# Recognition of Exodeoxyribonuclease VIII by a Nanobody

The target was exodeoxyribonuclease VIII from Salmonella enterica.

Target sequence: MDTEKTKSLDTGTAFHCRVLEPEEFSKRFIIAPEFNRRTSAGKEEEKTFLEECARTGITVLTAEEGRKIEFMYQSVMALTECIAGEVDQ

Starting nanobody, numbered sequentially along the chain: EVQLVESGGGLVQPGRSLTLSCAASGSDFERMAMGWYRQAPGKQRELVAAIQLSFTKYADSVKGRFTISRDNAKNSIYLQMNSLRPEDTALYYCARGIQIDVNEAYWGQGTQVTVSS

The two are predicted to dock like this:
């Protein structure tokens, strides 16, 4: 069995980086596309993707993890807009 | 401190080609999500193409016509634009730190591309 280098970080850790250090998030994390594992091309695409990520040490987030982080990020941005609106009044 | 310097914009006829380039400063160039956005008058800025490591993403409107590439030795990205159309007319921004889901990035000053007969 191969060694899986891509064990995901806690979603909370990735989320905090996304919010607090967006430049660093862009350098530390990559959100994987959804691969079609039913085709040879899709399997090869996934293999190439993971090998390249392992080579560089970038942290892979699954498409699902990316969607969770985006949902949480948008929730924070919506709250921030509400607070800003109250201050203006 | 990060600097982004775009070049290669201009006036071209429909159907012609143009290559944009962007030189960036800073470290970790290969891992940084970089790319090109464009903004036409009266429209929102939209992603055109992005690259991170060797992986690329394109807006549907440019797939098959535009190609993004990166030269790590020169800390540069390029946008090859073929089969240009009048609707490609826009101010094209080099961007780094791209947050594709929310169109957040650190922007260059932009280079104008005008496609007109």

All structures and binding effects described here were computed rather than measured, and they may be mistaken.

## The CDR2 and CDR3 contact surfaces

With F55L/V102I, the predicted affinity of the binder for the target rose. In CDR2, F55 had rested against target F49 and E52, whereas the smaller leucine lay against P33 and F49, a more uniformly nonpolar pair. In CDR3, I102 made fuller contact with target E70 than valine had. The binder also shifted, losing hydrogen bonds to target S26 and gaining one from its Q99 to the backbone of target F29. Neither replacement could be credited alone, and both entered the parent sequence.

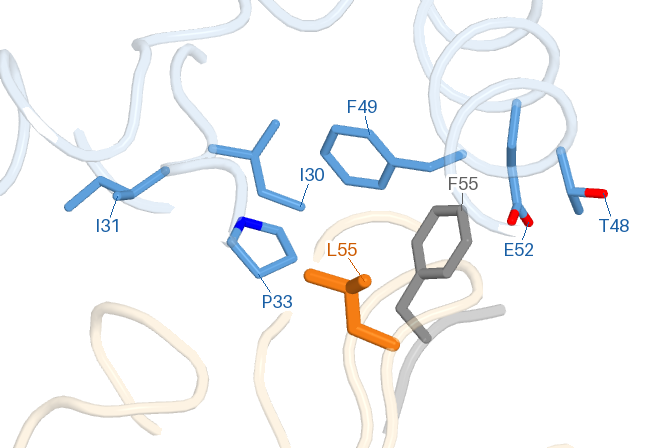
F55L is shown near target P33, F49 and E52, with the old side chain in gray, the new one in orange and target residues in blue. Here and below, any dashes link polar atoms that lie close in one sampled model; the discussion ignores those that don't recur across predictions.

The S54T/G97L mutant showed enhanced binding in the prediction. Binder S54 had only grazed target T48, F49 and E52, but threonine, with its extra methyl group, settled against all three helical residues. Position 97 in CDR3 remained at the fringe of target S26. The contacts suggested a closer fit at position 54, although this candidate did not separate the replacements. Both were carried forward, despite the loss of a salt bridge between binder D28 and target K27.

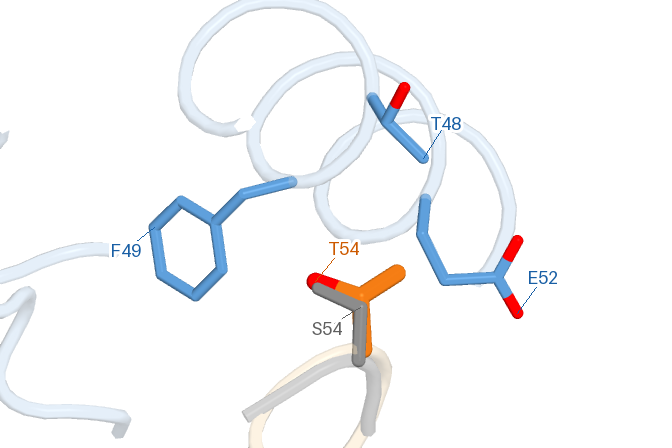
S54T is shown beside target T48, F49 and E52.

For Q52Y/Q99Y, predicted binding went down sharply. Binder Q52 had touched target I30, while Q99 had lain against target F25, I30 and I31 and hydrogen-bonded to the strand backbone at F29 and I31. A glutamine amide can both donate and accept hydrogen bonds, in a geometry that the bulkier tyrosine cannot copy. The candidate could not be placed reliably on the target, so that explanation remained an inference, and the parent sequence was kept.

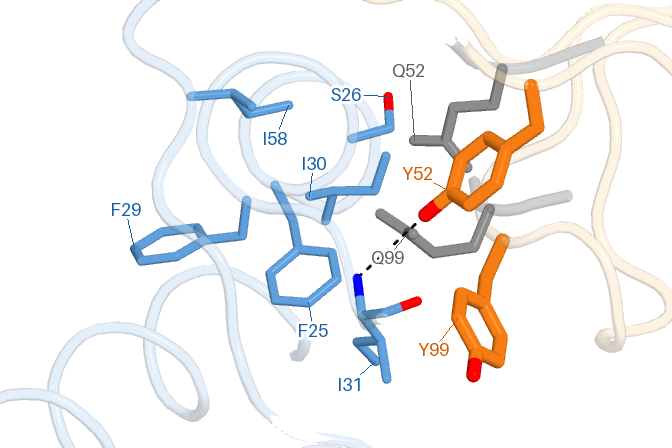
Q52Y and Q99Y are shown with target F25, F29, I30 and I31.

The L55D variant's computed affinity sank far below that of the parent sequence. Leucine had covered target P33 and F49, whereas aspartate scarcely reached P33, and neighboring binder T54 lost its contact with target T48. This single replacement suggested that the proline and phenylalanine rings needed a hydrophobic partner. A short carboxylate is costly to strip of water and gains little from such a surface.

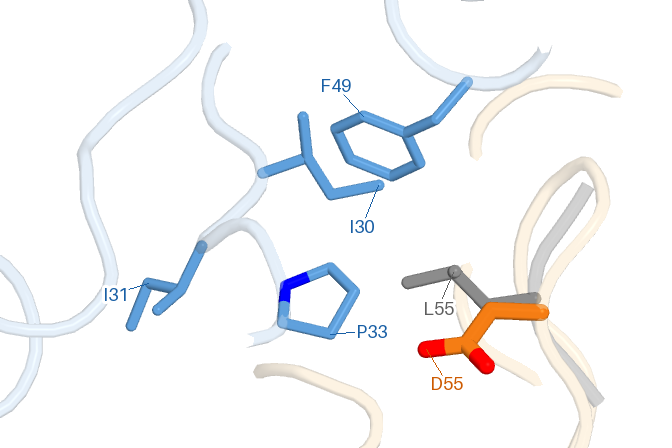
L55D is shown near target I30, I31, P33 and F49.

What T54Y/R96N did was greatly reduce predicted binding. It removed both the threonine fitted against target T48, F49 and E52 and the CDR3 arginine that formed a salt bridge with target E23. No dependable model of the complex emerged. Crowding by tyrosine and loss of the charge pair were both plausible causes, and neither replacement was retained.

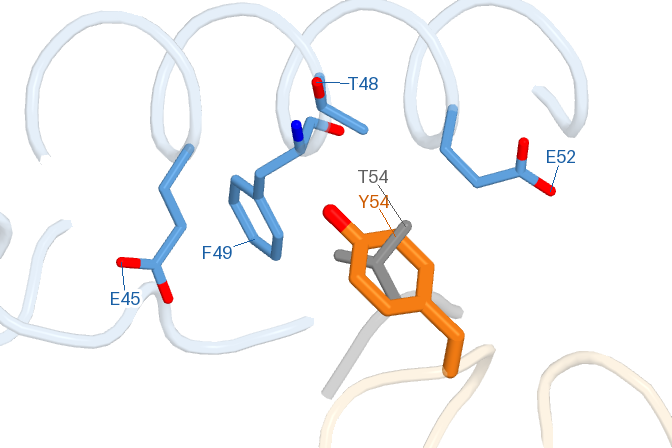
T54Y is shown beside target E45, T48, F49 and E52.

## CDR3 and the target helices

Swapped into the parent sequence, I98T/I102H impaired modelled binding. Binder I98 had contacted target R18, P22 and F25, but the smaller, more polar threonine only brushed F25 and S26. Binder H102 kept the contact with target E70 and added a hydrogen bond to it. That bond apparently did not make up for the lost nonpolar packing, although several contacts elsewhere changed as well.

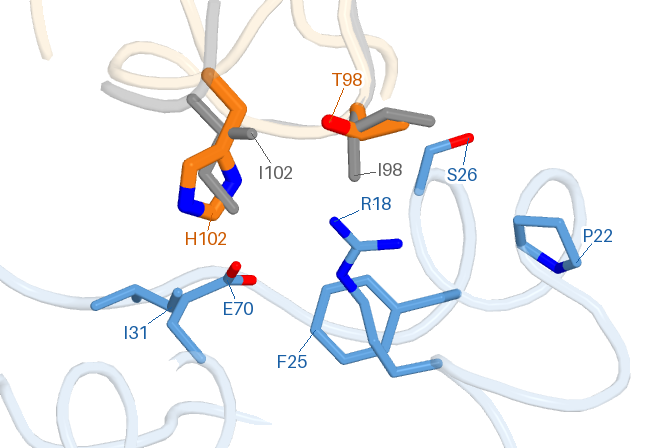
I98T and I102H are shown with target R18, P22, F25 and E70.

With R96E/Q99L, predicted affinity fell steeply. Reversing the charge at binder position 96 removed the salt bridge to target E23 and left the glutamate with almost no contact. Binder L99 still met target F25 and I31, but its hydrocarbon side chain could not hydrogen-bond to the strand. Two polar attachments disappeared together, so their shares in the decline were unresolved.

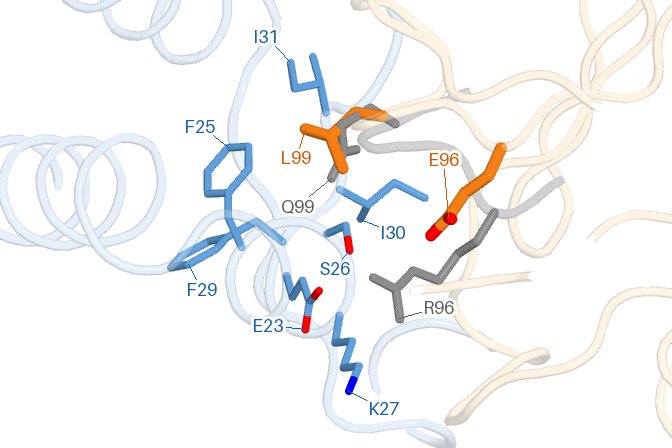
R96E and Q99L are shown with target E23, F25, F29 and I31.

## CDR1, CDR2 and the surface around target K27 and T56

The D28Y mutant was predicted to have greatly diminished binding. In CDR1, both aspartate and tyrosine lay against target K27, but only aspartate could complement its positive charge. The binder moved, gaining contacts through Q52 while losing the salt bridge from its E30 to target R55 and the contact of its L53 with target C53. The cost may have come from the lost charge, the rearrangement or both.

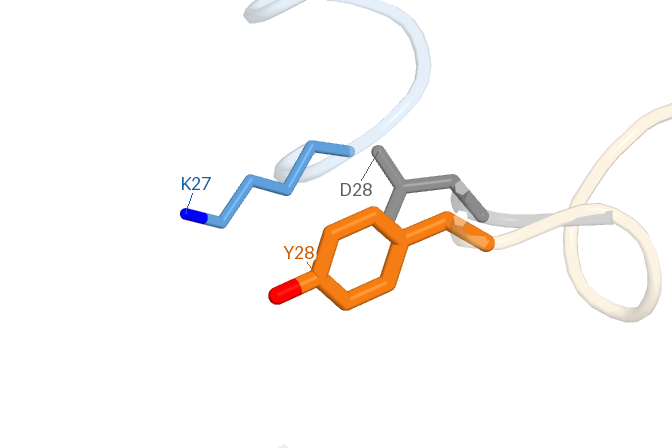
D28Y is shown beside target K27, with the old binder superimposed on the new pose.

For R31Y/T54Y, computed binding dropped a long way. Binder R31 had stretched across target K27, T56 and I58 and hydrogen-bonded to the T56 backbone, whereas tyrosine kept only the I58 contact. Binder Y54 touched target T48 and E52 but no longer F49, and the salt bridge to target R55 was lost again. Each ring reached fewer partners than the residue it replaced, which suggested a poorer fit at one or both sites.

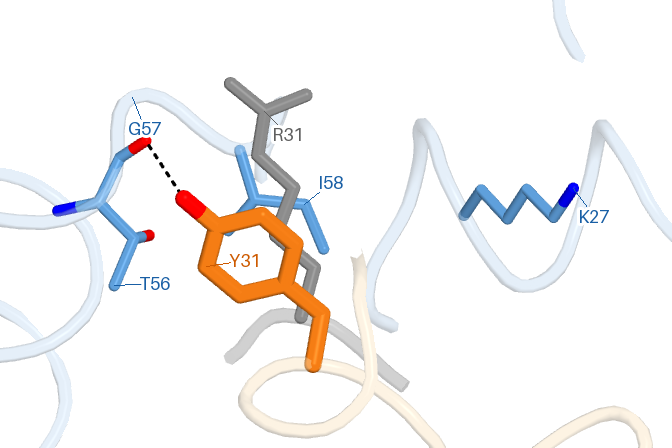
R31Y is shown with target K27, T56, G57 and I58.

The L53Y/Q99L variant's affinity was expected to lie below that of the parent sequence. In CDR2, tyrosine kept the leucine's contacts with target I30 and E52, gave up C53, and added I58 and a hydrogen bond to T56. Binder L99 again lacked the bonds to the backbone of target F29 and I31. Their loss was a likely cause, which left the effect of Y53 itself uncertain.

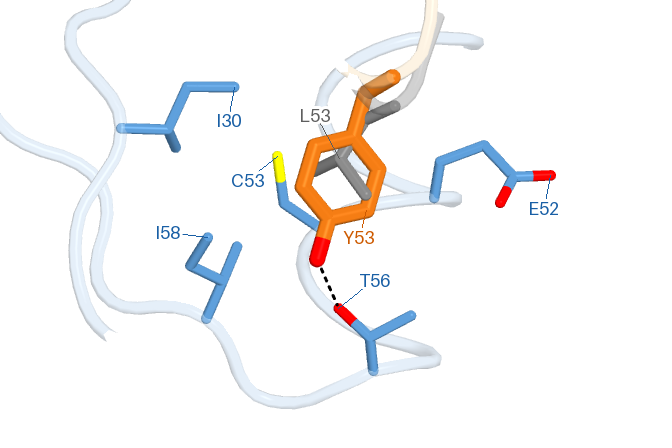
L53Y is shown among target I30, E52, C53, T56 and I58.

The effect of E30S/T54S was to reduce predicted binding. Serine at binder position 30 lost the salt bridge with target R55 and found no stable partner. At position 54, packing against three residues of the target helix gave way to a backbone hydrogen bond with target E52. The result was consistent with a useful role for both the acidic group and the threonine methyl, without isolating either.

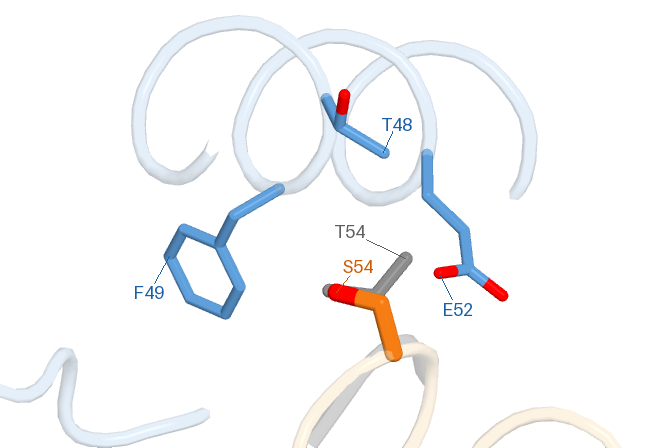
T54S is shown next to target T48, F49 and E52.

## The rim at target E23 and K27

Introduced into the parent sequence, M32L/Y106F did not appreciably alter modelled binding. Binder M32 had only skimmed target S26 and K27. Leucine made firmer contact with K27, but binder D28 lost its own contact with that lysine. In CDR3, F106 lay against target E23 just as tyrosine had, suggesting that the hydroxyl mattered little. The pair was not adopted.

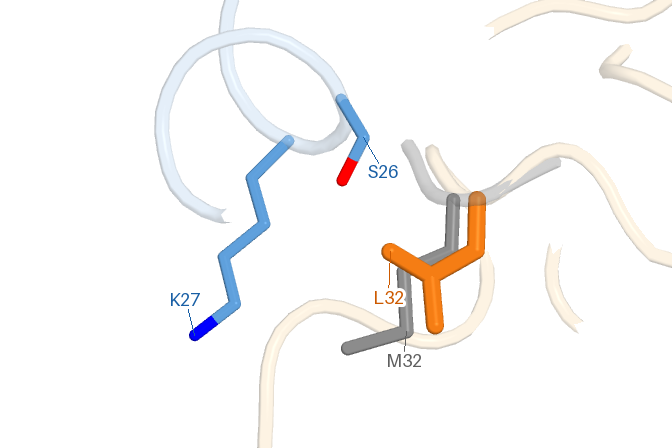
M32L is shown beside target S26 and K27.

With S27Q/Y106D, predicted affinity stayed about where it was. Binder position 27 went from marginal contact with target K27 to no persistent contact. Binder D106 put a negative charge near target E23, which would ordinarily be unfavorable. The contacts did not explain the absence of a penalty, and the parent sequence again stood.

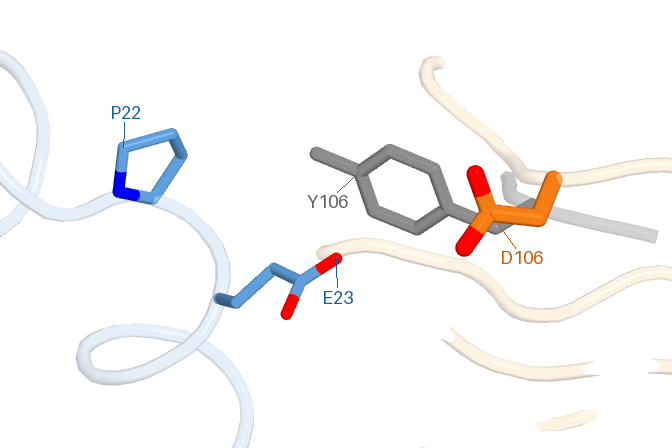
Y106D is shown near target P22 and E23.

## The nonpolar patches at target I30 and F25

The L53W/I98Y mutant showed severely diminished binding in the prediction. Binder L53 had fitted among target I30, E52 and C53, and binder I98 against target R18, P22 and F25. With both enlarged to aromatic residues, no trustworthy binding arrangement was found. One or both sites may have lacked room for the new ring.

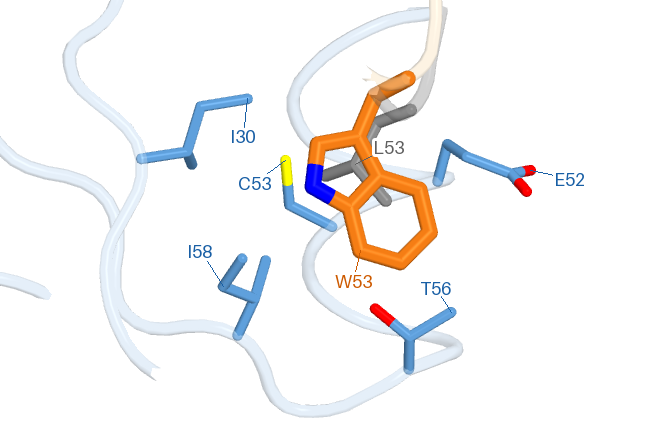
L53W is shown with target I30, E52, C53, T56 and I58.

## CDR1 against target S26 and K27

For M32Y, predicted binding went up. Where methionine had made only glancing contact, tyrosine lay against both target S26 and K27, and binder D28 regained its salt bridge with K27. Binder R96 also no longer sat close to that like-charged lysine, although binder L53 lost contact with target E52. The broad ring plausibly covered this stretch of helix better than methionine or leucine had. M32Y became part of the parent sequence.

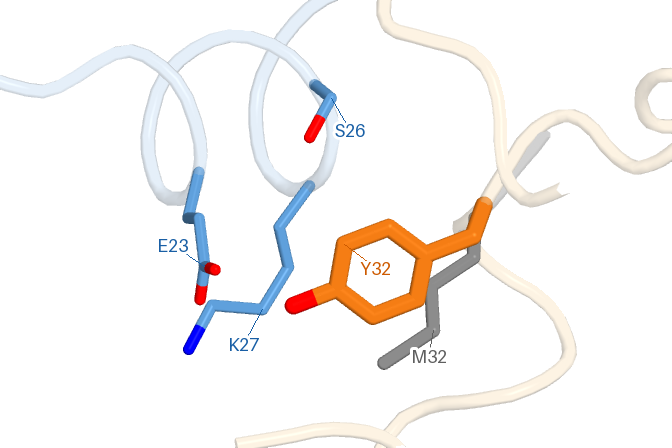
M32Y is shown beside target E23, S26 and K27.

The Y32N variant's computed affinity sank below that of the new parent sequence. Asparagine hardly reached target S26 and K27, and neighboring binder R31 lost both its contact with target K27 and its hydrogen bond to the backbone of target T56. A small polar side chain thus appeared unable to stand in for the surface of the ring, and Y32 was kept.

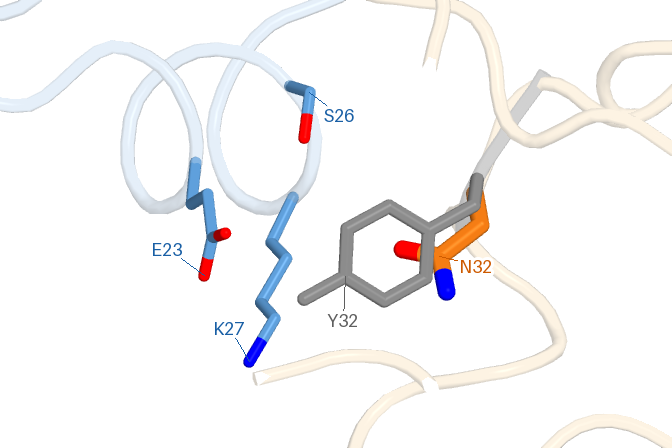
Y32N is shown with target E23, S26 and K27.

## The target strand

What L53I/Q99L did was lower predicted binding. Binder I53 preserved contact with target I30 and C53 and exchanged I58 for E52. Binder L99 touched target F25 and I31 but lost I30 and both backbone hydrogen bonds. A new bond from binder Q52 to the backbone of target F29 apparently did not compensate. Every candidate containing Q99L fared worse than its parent sequence, which implicated the missing amide, although that replacement was never made alone.

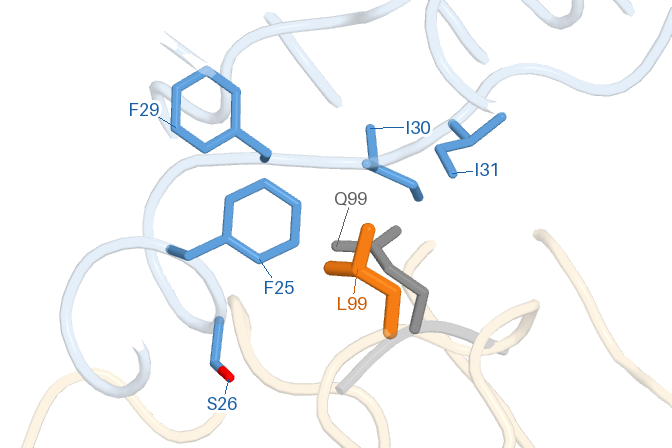
Q99L is shown against target F25, F29, I30 and I31.

## The interface as a whole

The best design combined M32Y/S54T/F55L/G97L/V102I. It was predicted to bind far better than the starting nanobody, and its interface was modelled with confidence.

Final sequence: EVQLVESGGGLVQPGRSLTLSCAASGSDFERYAMGWYRQAPGKQRELVAAIQLTLTKYADSVKGRFTISRDNAKNSIYLQMNSLRPEDTALYYCARLIQIDINEAYWGQGTQVTVSS

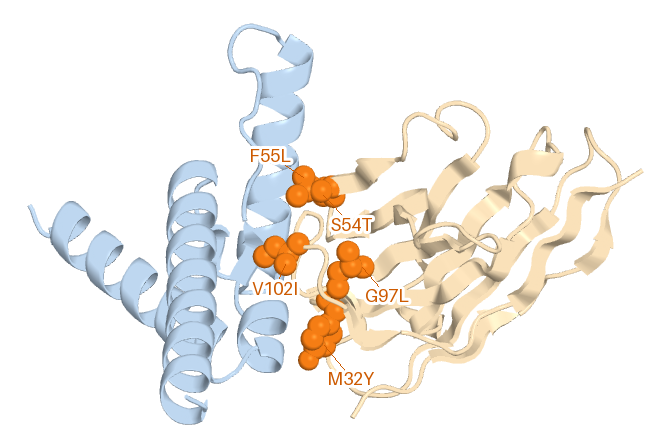
The final complex is shown with the target in pale blue, the binder in pale orange and the side chains that differ from the start as orange spheres.

The predictions favored a binder that hydrogen-bonded to the target strand and surrounded it with aliphatic side chains of moderate size. Binder Q99 supplied the bonds to the backbone of target F29 and I31. Around it, binder I98 met target F25, L53 met target I30, C53 and I58, and L55 met target P33 and F49. A compact threonine suited binder position 54 against the helix, while tyrosine suited position 32 over target S26 and K27. Binder L97 and I102 arrived with other replacements, so their own value remained unknown.

The favored design also matched the target's charges, pairing binder D28, E30 and E104 with target K27, R55 and R18, respectively, and binder R96 with target E23. Binder R31 added hydrogen bonds to the target backbone, whereas positions 27 and 106 appeared tolerant.

Single replacements argued most directly against aspartate at binder position 55, tyrosine at 28 and asparagine at 32. Paired replacements argued, less specifically, against removing the Q99 amide, breaking the salt bridges, making position 98 small and polar, or placing large aromatic rings at positions 31, 52, 53, 54, 98 and 99.